The surface this nanobody covers is made of two helical stretches, one near each end of the target's chain, and the loops beside them. The target is a polyhydroxyalkanoic acid system protein from Halieaceae, or possibly one domain of it.

Target: MSDIRLSRTHSLSSEEREVVMSALVEYLVETLNATVKRSTDRVTFRGKGYGGHVTLDAGTVEGSVRLGGMMKPLKGVISREIGKVLDNYLGAP

Starting nanobody: QVQLVESGGALVQPGGSLRLSCAASGFTSSPNFLRWYRQAPGKEREWVAGMITSVGKSSYEDSVKGRFTISRDDARNTVYLQMNSLKPEDTAVYYCNVIQGTQYWGQGTQVTVSS

Predicted structure:
Amino acid sequence: MSDIRLSRTHSLSSEEREVVMSALVEYLVETLNATVKRSTDRVTFRGKGYGGHVTLDAGTVEGSVRLGGMMKPLKGVISREIGKVLDNYLGAP
Amino acid sequence: QVQLVESGGALVQPGGSLRLSCAASGFTSSPNFLRWYRQAPGKEREWVAGMITSVGKSSYEDSVKGRFTISRDDARNTVYLQMNSLKPEDTAVYYCNVIQGTQYWGQGTQVTVSS
């Protein structure tokens, strides 16, 4: 089971969704040094002690992150940082 | 407090032009997504045009592409919609919409295209 799960609705166009996904990939690669695999509406990522995915469809965003034991105490911090990226581009729930 | 106020709606003949303005106030930084929507009588509100400020990219609903242009004046905190070659089917209330930390809407401005 994942340690962090998220789900939100949104009103973004397909082009706006592309910007959000690109920003997420940039954050994962440049800030977290993750390995990322990207398809049209899905990002799968893996880093040291964590892995997960984010799917940004028309109308919804869903994601899950699994944390290794050493990363589990950072669950709150990681969840909050993901939320900040989403708030910046989708608007706070 | 954040406010969006649209203006520039008018009655105009087919083939005419209008420029709508959306004056924004109360923002602490530049919004990420700027949009125009419209709602015709008896229909649902529909997206018309958008601008993604981080990359400067504009996009348009197919029926207005080539006729409408979204733009921004950062110095005045104002978003514009230039509407050319207006058609009766463009008749609607036009709404400005901004996303920055939350979603903001203006009150709307009426555009009527009739001969």
């Amino acid at each position: 089971m994942s340690d962090i799960r998220l789900s939100r609705t949104h009103s973004l166009s397909s082009e706006e969704r592309e910007v959000v996904m690109s920003a997420l990939v940039e954050y994962l690669v440049e800030t977290l040094n993750a390995t990322v695999k990207r398809s049209t509406d899905r990002v799968t990522f893996r880093g040291k002690g964590y892995g997960g995915h984010v799917t940004l469809d028309a109308g919804t965003v869903e994601g899950s992150v699994r944390l290794g034991g050493m990363m589990k105490p950072l669950k709150g911090v990681i969840s909050r940082e993901i939320g900040k990226v989403l708030d910046n581009y989708l608007g706070a729930p | 407090q954040v406010q969006l106020v649209e203006s520039g709606g008018a009655l105009v003949q087919p083939g005419g032009s209008l420029r709508l303005s959306c004056a924004a106030s109360g923002f602490t930084s530049s919004p990420n997504f700027l949009r125009w929507y419209r709602q015709a009588p008896g229909k649902e509100r529909e997206w018309v045009a958008g601008m993604i400020t981080s990359v400067g990219k504009s996009s348009y609903e197919d029926s207005v592409k080539g006729r409408f242009t979204i733009s921004r004046d950062d110095a005045r905190n104002t978003v514009y919609l230039q509407m050319n070659s207006l058609k009766p089917e463009d008749t609607a209330v036009y709404y400005c919409n901004v996303i920055q930390g939350t979603q903001y809407w203006g009150q709307g401005t009426q555009v009527t295209v009739s001969s």

Numbering runs sequentially along each chain, with no antibody scheme. On the target, the site takes in helical E15, E16, V19, V20, A23 and D87 to L90, along with loop residues S11 to S13, G91 and A92. Every structure and outcome here is computed, and none has been confirmed by experiment. Each swap is in the binder, and each candidate is built on the running best, initially the starting nanobody, which has no reliable modelled placement on the target.

## Candidate 1

I52V shortens a hydrophobic side chain in CDR2, and S59D adds an acid in the same region. Neither original residue has contacts we can trust. So, this variant versus the running best: it is predicted to bind more weakly. Its placement is also uncertain, leaving no structural explanation, and we keep the starting sequence.

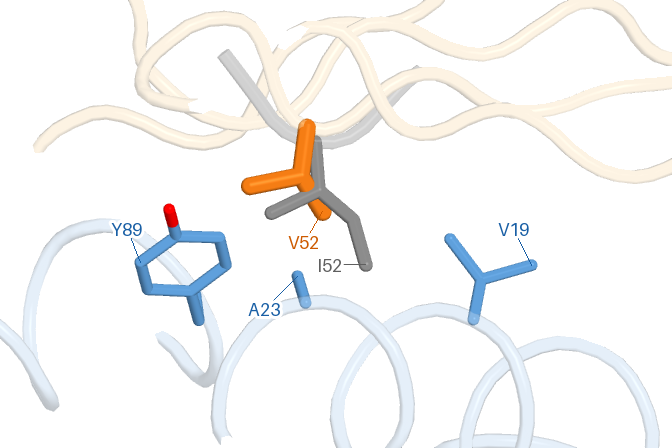
I52V near target V19, A23 and Y89, with the old binder laid onto the new pose, the old side chain gray, the new one orange and target residues blue. Dashes in these pictures mark polar contacts in a single prediction; only those that persist from model to model count as bonds in the text.

## Candidate 2

N32D turns a CDR1 amide into an acid, while G101T puts a branched side chain on a CDR3 glycine. Again we have no dependable contacts to start from. Adding the pair should, by the prediction, make binding weaker. The binder still finds no convincing position, so the cause is unclear, and both swaps are dropped.

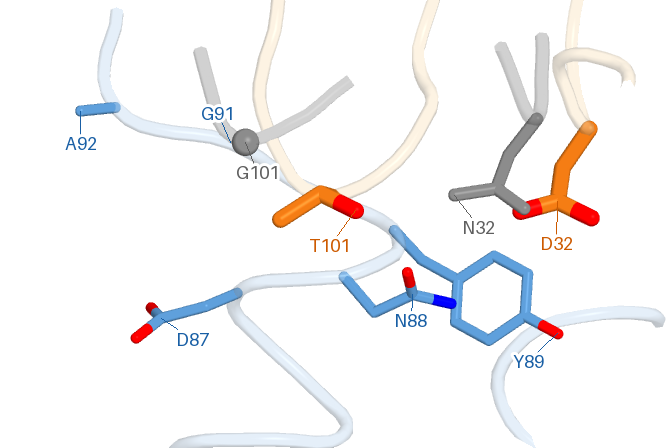
G101T and N32D with target D87, N88, Y89, G91 and A92.

## Candidate 3

This candidate combines R35H in CDR1 with I52M and S59Y in CDR2, all at positions with no established partners. Together the swaps are predicted to weaken binding to the target. The docking remains too uncertain to say which is responsible, and the starting sequence stays.

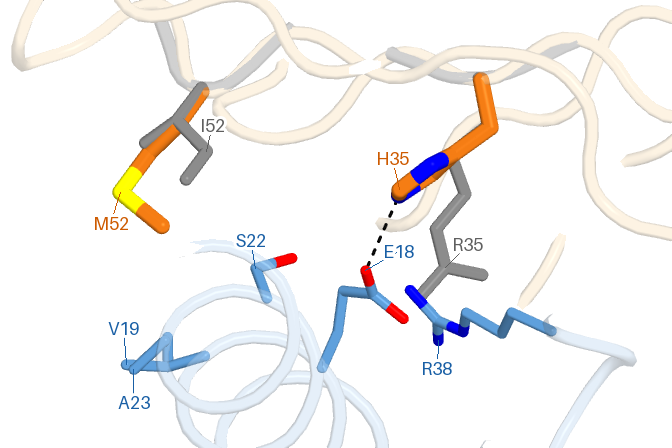
R35H and I52M near target E18, V19, S22, A23 and R38, with the old binder laid onto the new pose.

## Candidate 4

F33M replaces a rigid aromatic ring in CDR1, whose contacts are unknown, with a flexible hydrophobic chain. Set against the running best, the variant is predicted to bind far more tightly. The nanobody now takes a defined position, with M33 resting against the target's Y89. Methionine can probably bend into a space that phenylalanine fits poorly. F33M is carried forward.

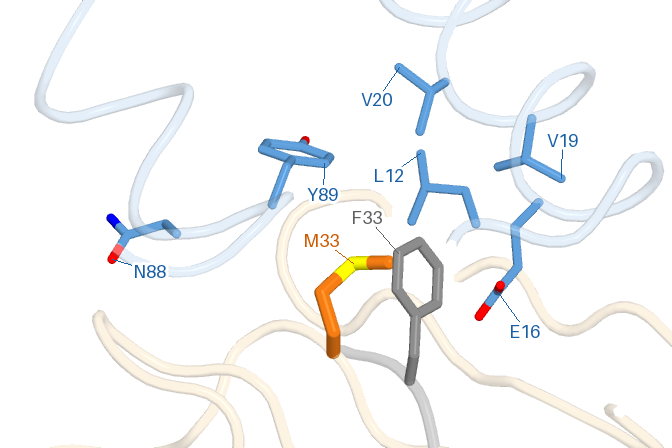
F33M with target L12, E16, V19, V20, N88 and Y89.

## Candidate 5

V55M lengthens a CDR2 residue that brushes the target's V19, A23 and Y89. Adding it is expected to make binding weaker. M55 presses on A23 but gives up the light contacts with V19 and Y89, so a compact, branched side chain may sit better between the helices. V55 stays.

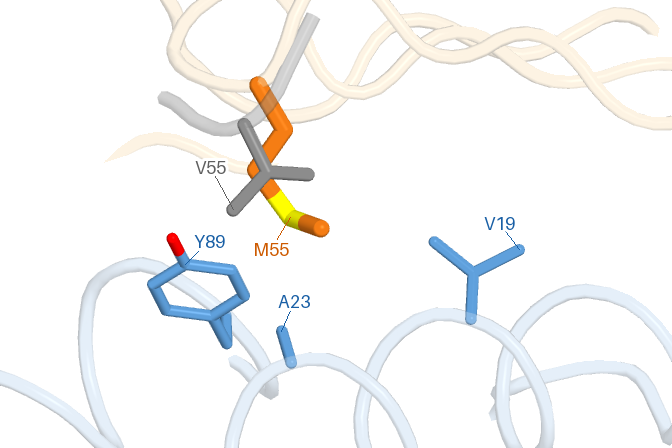
V55M with target V19, A23 and Y89.

## Candidate 6

G50M puts a long side chain where a CDR2 glycine just grazes the target's E16. This swap is predicted to weaken binding severely.

M50 lies against target E16 and V19, and other contacts appear: binder I52 with V20, binder I99 with N88, and a salt bridge from binder K57 to E26. But the binder's N32 loses its packing and backbone hydrogen bond with target N88, and its R35 lets go of the backbone of target S11. The added bulk probably pries the binder off these anchors, and we keep the glycine.

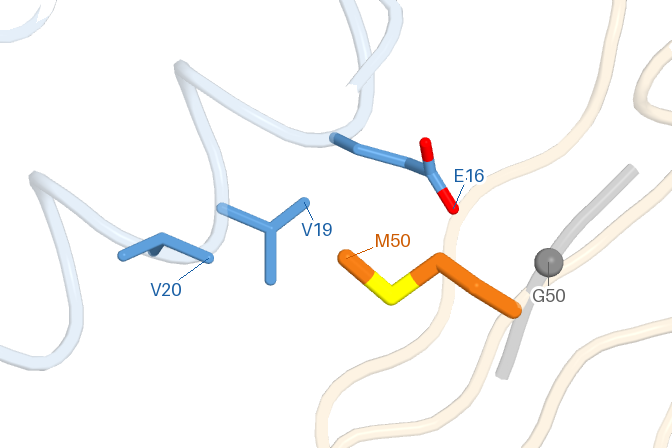
G50M with target E16, V19 and V20.

## Candidate 7

S59G removes a small CDR2 side chain that lies against the target's E15. Compared with the running best, the variant binds more weakly in the model. G59 makes no lasting contact, and the binder's N32 stops packing against target N88, although the backbone of binder G101 gains a hydrogen bond there. The serine seems to help seat this edge of the interface, and it stays.

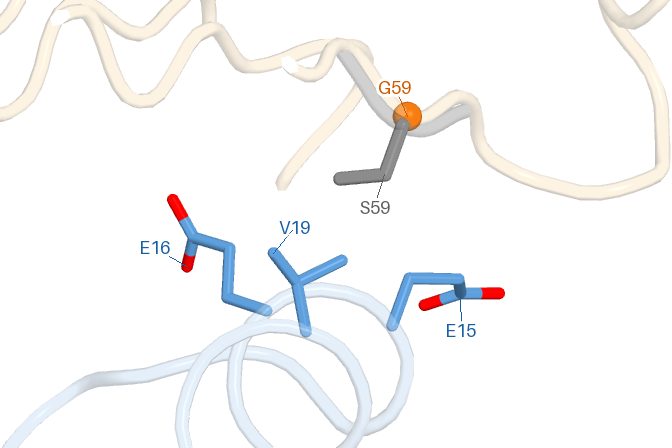
S59G with target E15, E16 and V19.

## Candidate 8

Q103N shortens a CDR3 amide that hydrogen-bonds to the target's S11. Adding it should leave predicted binding about the same. N103 no longer reaches S11 and only skims target L90, while the binder's G101 backbone picks up a hydrogen bond to target N88. Either the S11 bond is worth little or the new one makes up for it. The running best is unchanged.

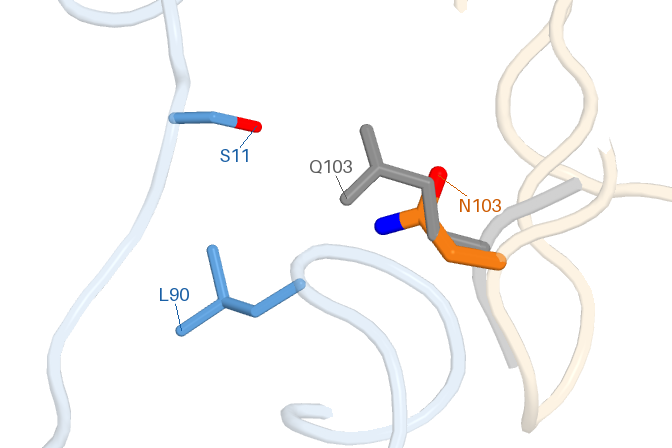
Q103N with target S11 and L90.

## Candidate 9

Here M33Y comes with V55I and Q100D. M33 rests on the target's Y89, V55 brushes V19, A23 and Y89, and Q100 in CDR3 grazes N88. These swaps are predicted to weaken binding greatly.

The binder shifts. Y33 packs against and hydrogen-bonds to target E16, I55 moves onto S22, A23 and E26, and D100 has no steady partner. Binder N32 loses its hydrogen bond to the N88 backbone, and binder R35 its hydrogen bonding to S11. A ring at position 33 is a plausible culprit, given how phenylalanine fared, but the swaps cannot be separated. None is kept.

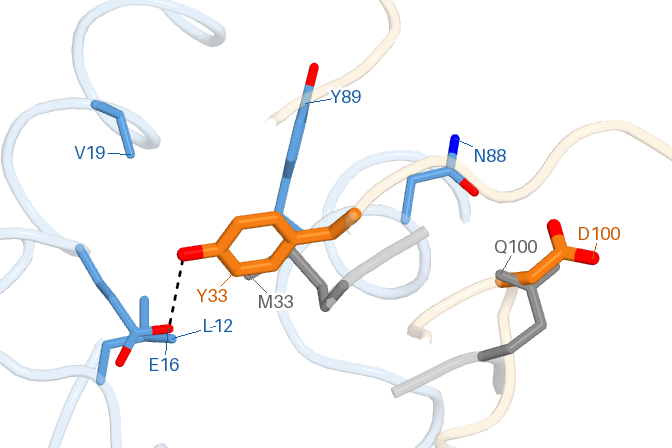
M33Y and Q100D with target L12, E16, V19, N88 and Y89.

## Candidate 10

M33L branches the side chain lying on the target's Y89, and T102H enlarges a CDR3 residue in light contact with G91 and A92. So, this variant versus the running best: weaker predicted binding. L33 only skims target L12, E16 and Y89, while H102 touches what threonine did. That suggests leucine lacks methionine's reach, though the histidine may contribute. Both are dropped.

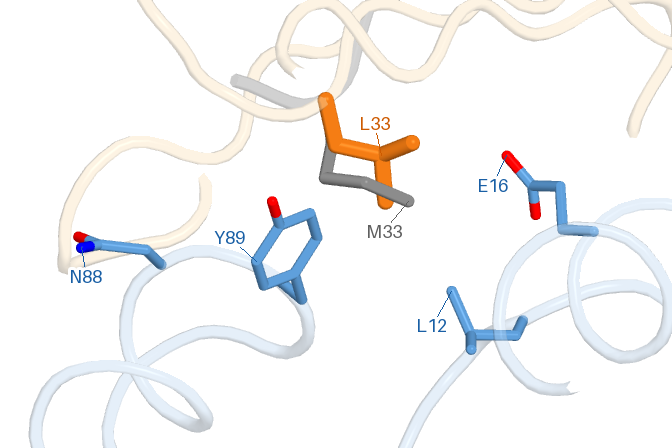
M33L with target L12, E16, N88 and Y89.

## Candidate 11

Q103L exchanges the amide that hydrogen-bonds to the target's S11 for a hydrophobic group. Adding it is expected to make essentially no difference to binding. L103 sits loosely by target S11, L90 and G91, and the binder's N32 loses its packing on target N88. Since asparagine and leucine both give up the S11 bond at no clear cost, that bond looks dispensable. We stay with Q103.

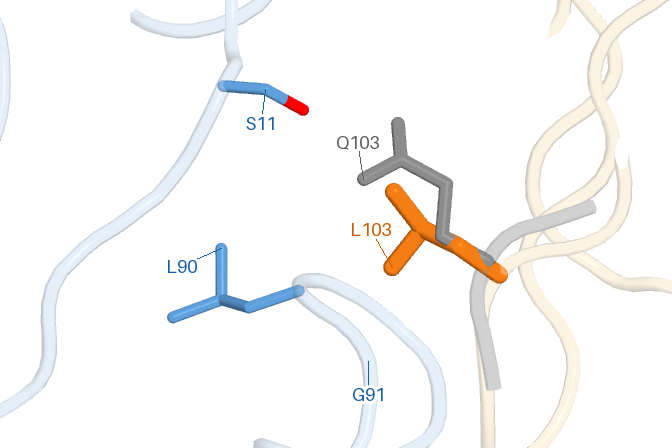
Q103L with target S11, L90 and G91.

## Candidate 12

S30E adds an acid at a CDR1 position with no regular target partner, and T102R adds a base where threonine grazes the target's G91 and A92. The pair is predicted to strengthen binding to the target. E30 still has no partner and R102 keeps the same faint contacts, so the interface does not explain the gain or tell us which swap matters. Both are carried forward.

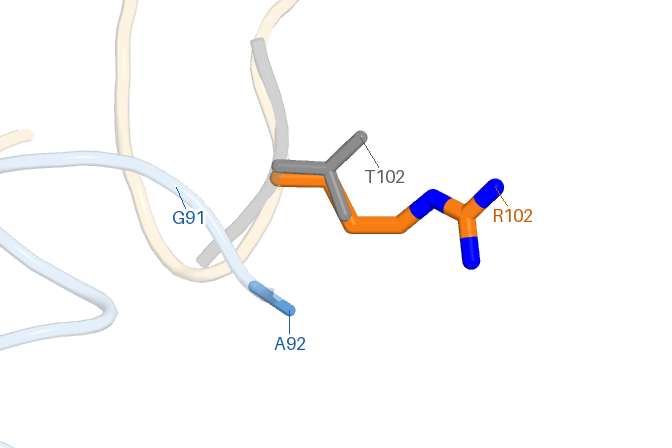
T102R with target G91 and A92.

## Candidate 13

This candidate carries R35L, I52P and V55D. R35 hydrogen-bonds to the target's S11, including its backbone, and lies along E16 in a salt bridge. I52 packs against target V19 and Y89, and V55 brushes those residues and A23.

Against the running best, the variant is predicted to bind far more weakly, and it loses any reliable placement. Removing the arginine's charge, forcing proline into CDR2 and putting an acid beside a hydrophobic patch could each do harm. All are discarded.

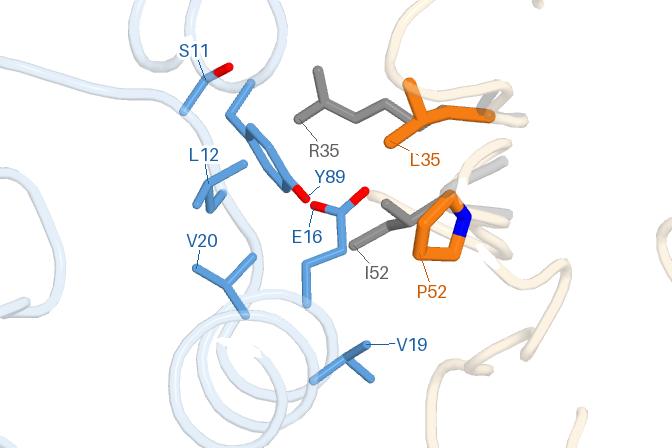
I52P and R35L near target S11, L12, E16, V19, V20 and Y89, with the variant laid onto the earlier design's pose.

## Candidate 14

S29G and Q100G remove side chains from CDR1 and CDR3, while V55I slightly enlarges one in CDR2. S29 has no steady partner, Q100 grazes the target's N88, and V55 lightly meets V19, A23 and Y89. Adding these swaps should make binding tighter, according to the model.

The contacts at these positions hardly change, so they offer no clear reason. The glycines may let the loops settle, or isoleucine may fill its space a little better. V55I also appeared in candidate 9, so it is at least compatible with a good fit and guarantees nothing. All three are carried forward.

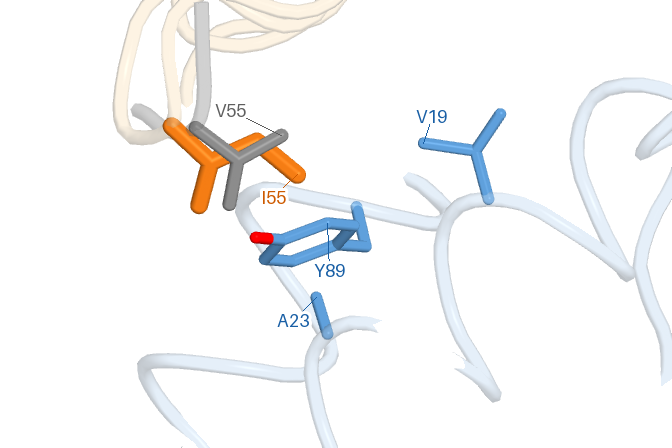
V55I with target V19, A23 and Y89.

## Candidate 15

I99L moves the branch point of a CDR3 side chain that packs against the target's N88, Y89 and L90. This swap is predicted to weaken binding drastically. The binder no longer docks with any certainty. Because the two residues match in size and are both hydrophobic, shape is the likely issue, either at the contact or in how isoleucine holds the loop. I99 stays.

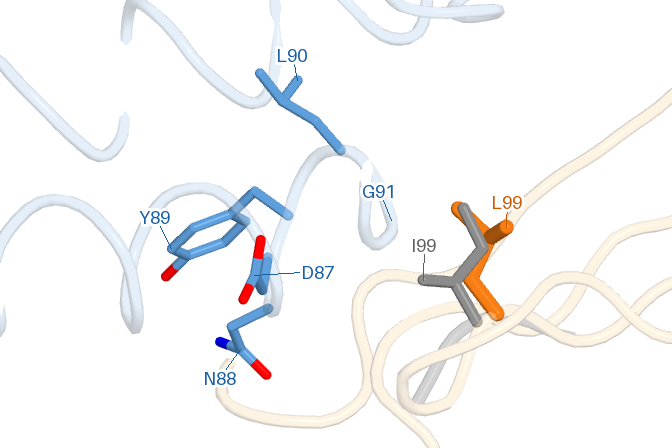
I99L with target D87, N88, Y89, L90 and G91.

## Candidate 16

N32A strips the amide from a CDR1 residue that hydrogen-bonds to the backbone of target N88 and packs against N88 and Y89. Next to the running best, the variant is computed to bind much more weakly. A32 keeps the packing but cannot make the side-chain hydrogen bond, and the binder's G101 trades its bond to target N88 for a backbone one with D87. The amide probably holds both loops in register with this helix end, and we retain it.

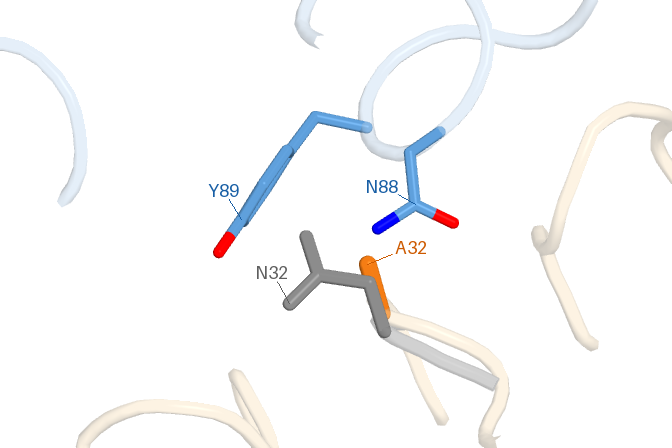
N32A with target N88 and Y89.

## Candidate 17

I52R, S54N and K57V all fall in CDR2. I52 lies against the target's V19 and Y89, S54 hydrogen-bonds to Y89, and K57 rests on V19. Adding these swaps is expected to make binding far weaker. No trustworthy placement remains. A long, charged arginine on that hydrophobic patch is a reasonable suspect, but the other swaps also alter contacting residues. None is kept.

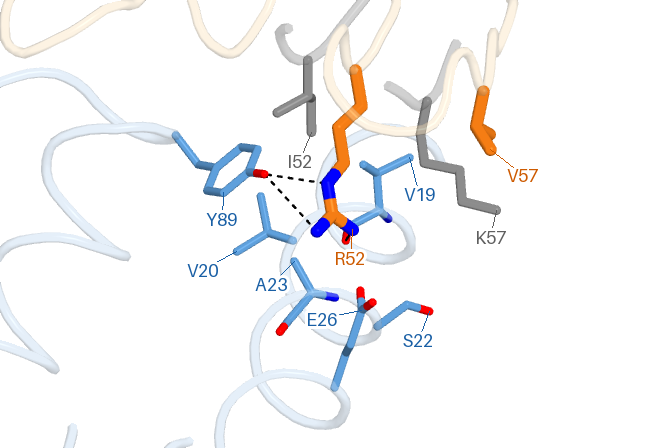
I52R and K57V with target V19, V20, S22, A23, E26 and Y89.

## What the target wants

The best design overall is candidate 14, carrying S29G, S30E, F33M, V55I, Q100G and T102R. It has a confidently modelled interface and is predicted to bind far more tightly than the start.

Final nanobody: QVQLVESGGALVQPGGSLRLSCAASGFTGEPNMLRWYRQAPGKEREWVAGMITSIGKSSYEDSVKGRFTISRDDARNTVYLQMNSLKPEDTAVYYCNVIGGRQYWGQGTQVTVSS

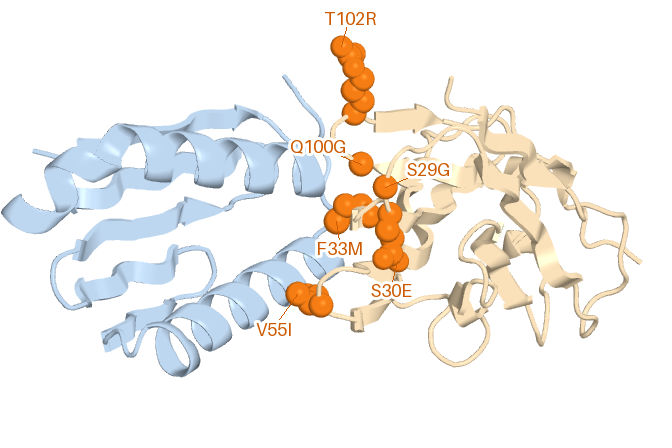
The final complex, with the target pale blue, the binder pale orange and the side chains that differ from the start as orange spheres.

The predictions favor a binder that closes around the target's N88 and Y89. Single swaps give the firmest support to a flexible methionine at binder position 33, isoleucine at 99 and a hydrogen-bonding asparagine at 32. The binder's G101 adds backbone hydrogen bonds to target N88 and A92, and its S54 bonds to Y89.

Across target V19 and Y89, the models favor compact, branched hydrophobic residues at binder positions 52 and 55, with K57 lying on V19, although position 52 was only changed alongside others. The acidic end of the first helix is met by binder R35, which pairs with E16 and bonds to the S11 backbone. Framework W47 covers target S13, E15 and E16 and hydrogen-bonds to E16. Binder G50 leaves room here, and S59 does better than glycine. Binder D62 sits near the like-charged target E15, a possible liability that remains untested.

The predictions argue against bulk at binder position 50, methionine at 55, leucine at 99 and loss of the amide at 32. Less directly, they disfavor rings at 33, loss of the arginine at 35, and charge or proline against the hydrophobic patch, while position 103 tolerates both replacements tried. New contacts are worth little in these models when they come at the expense of the anchors on target N88 and S11.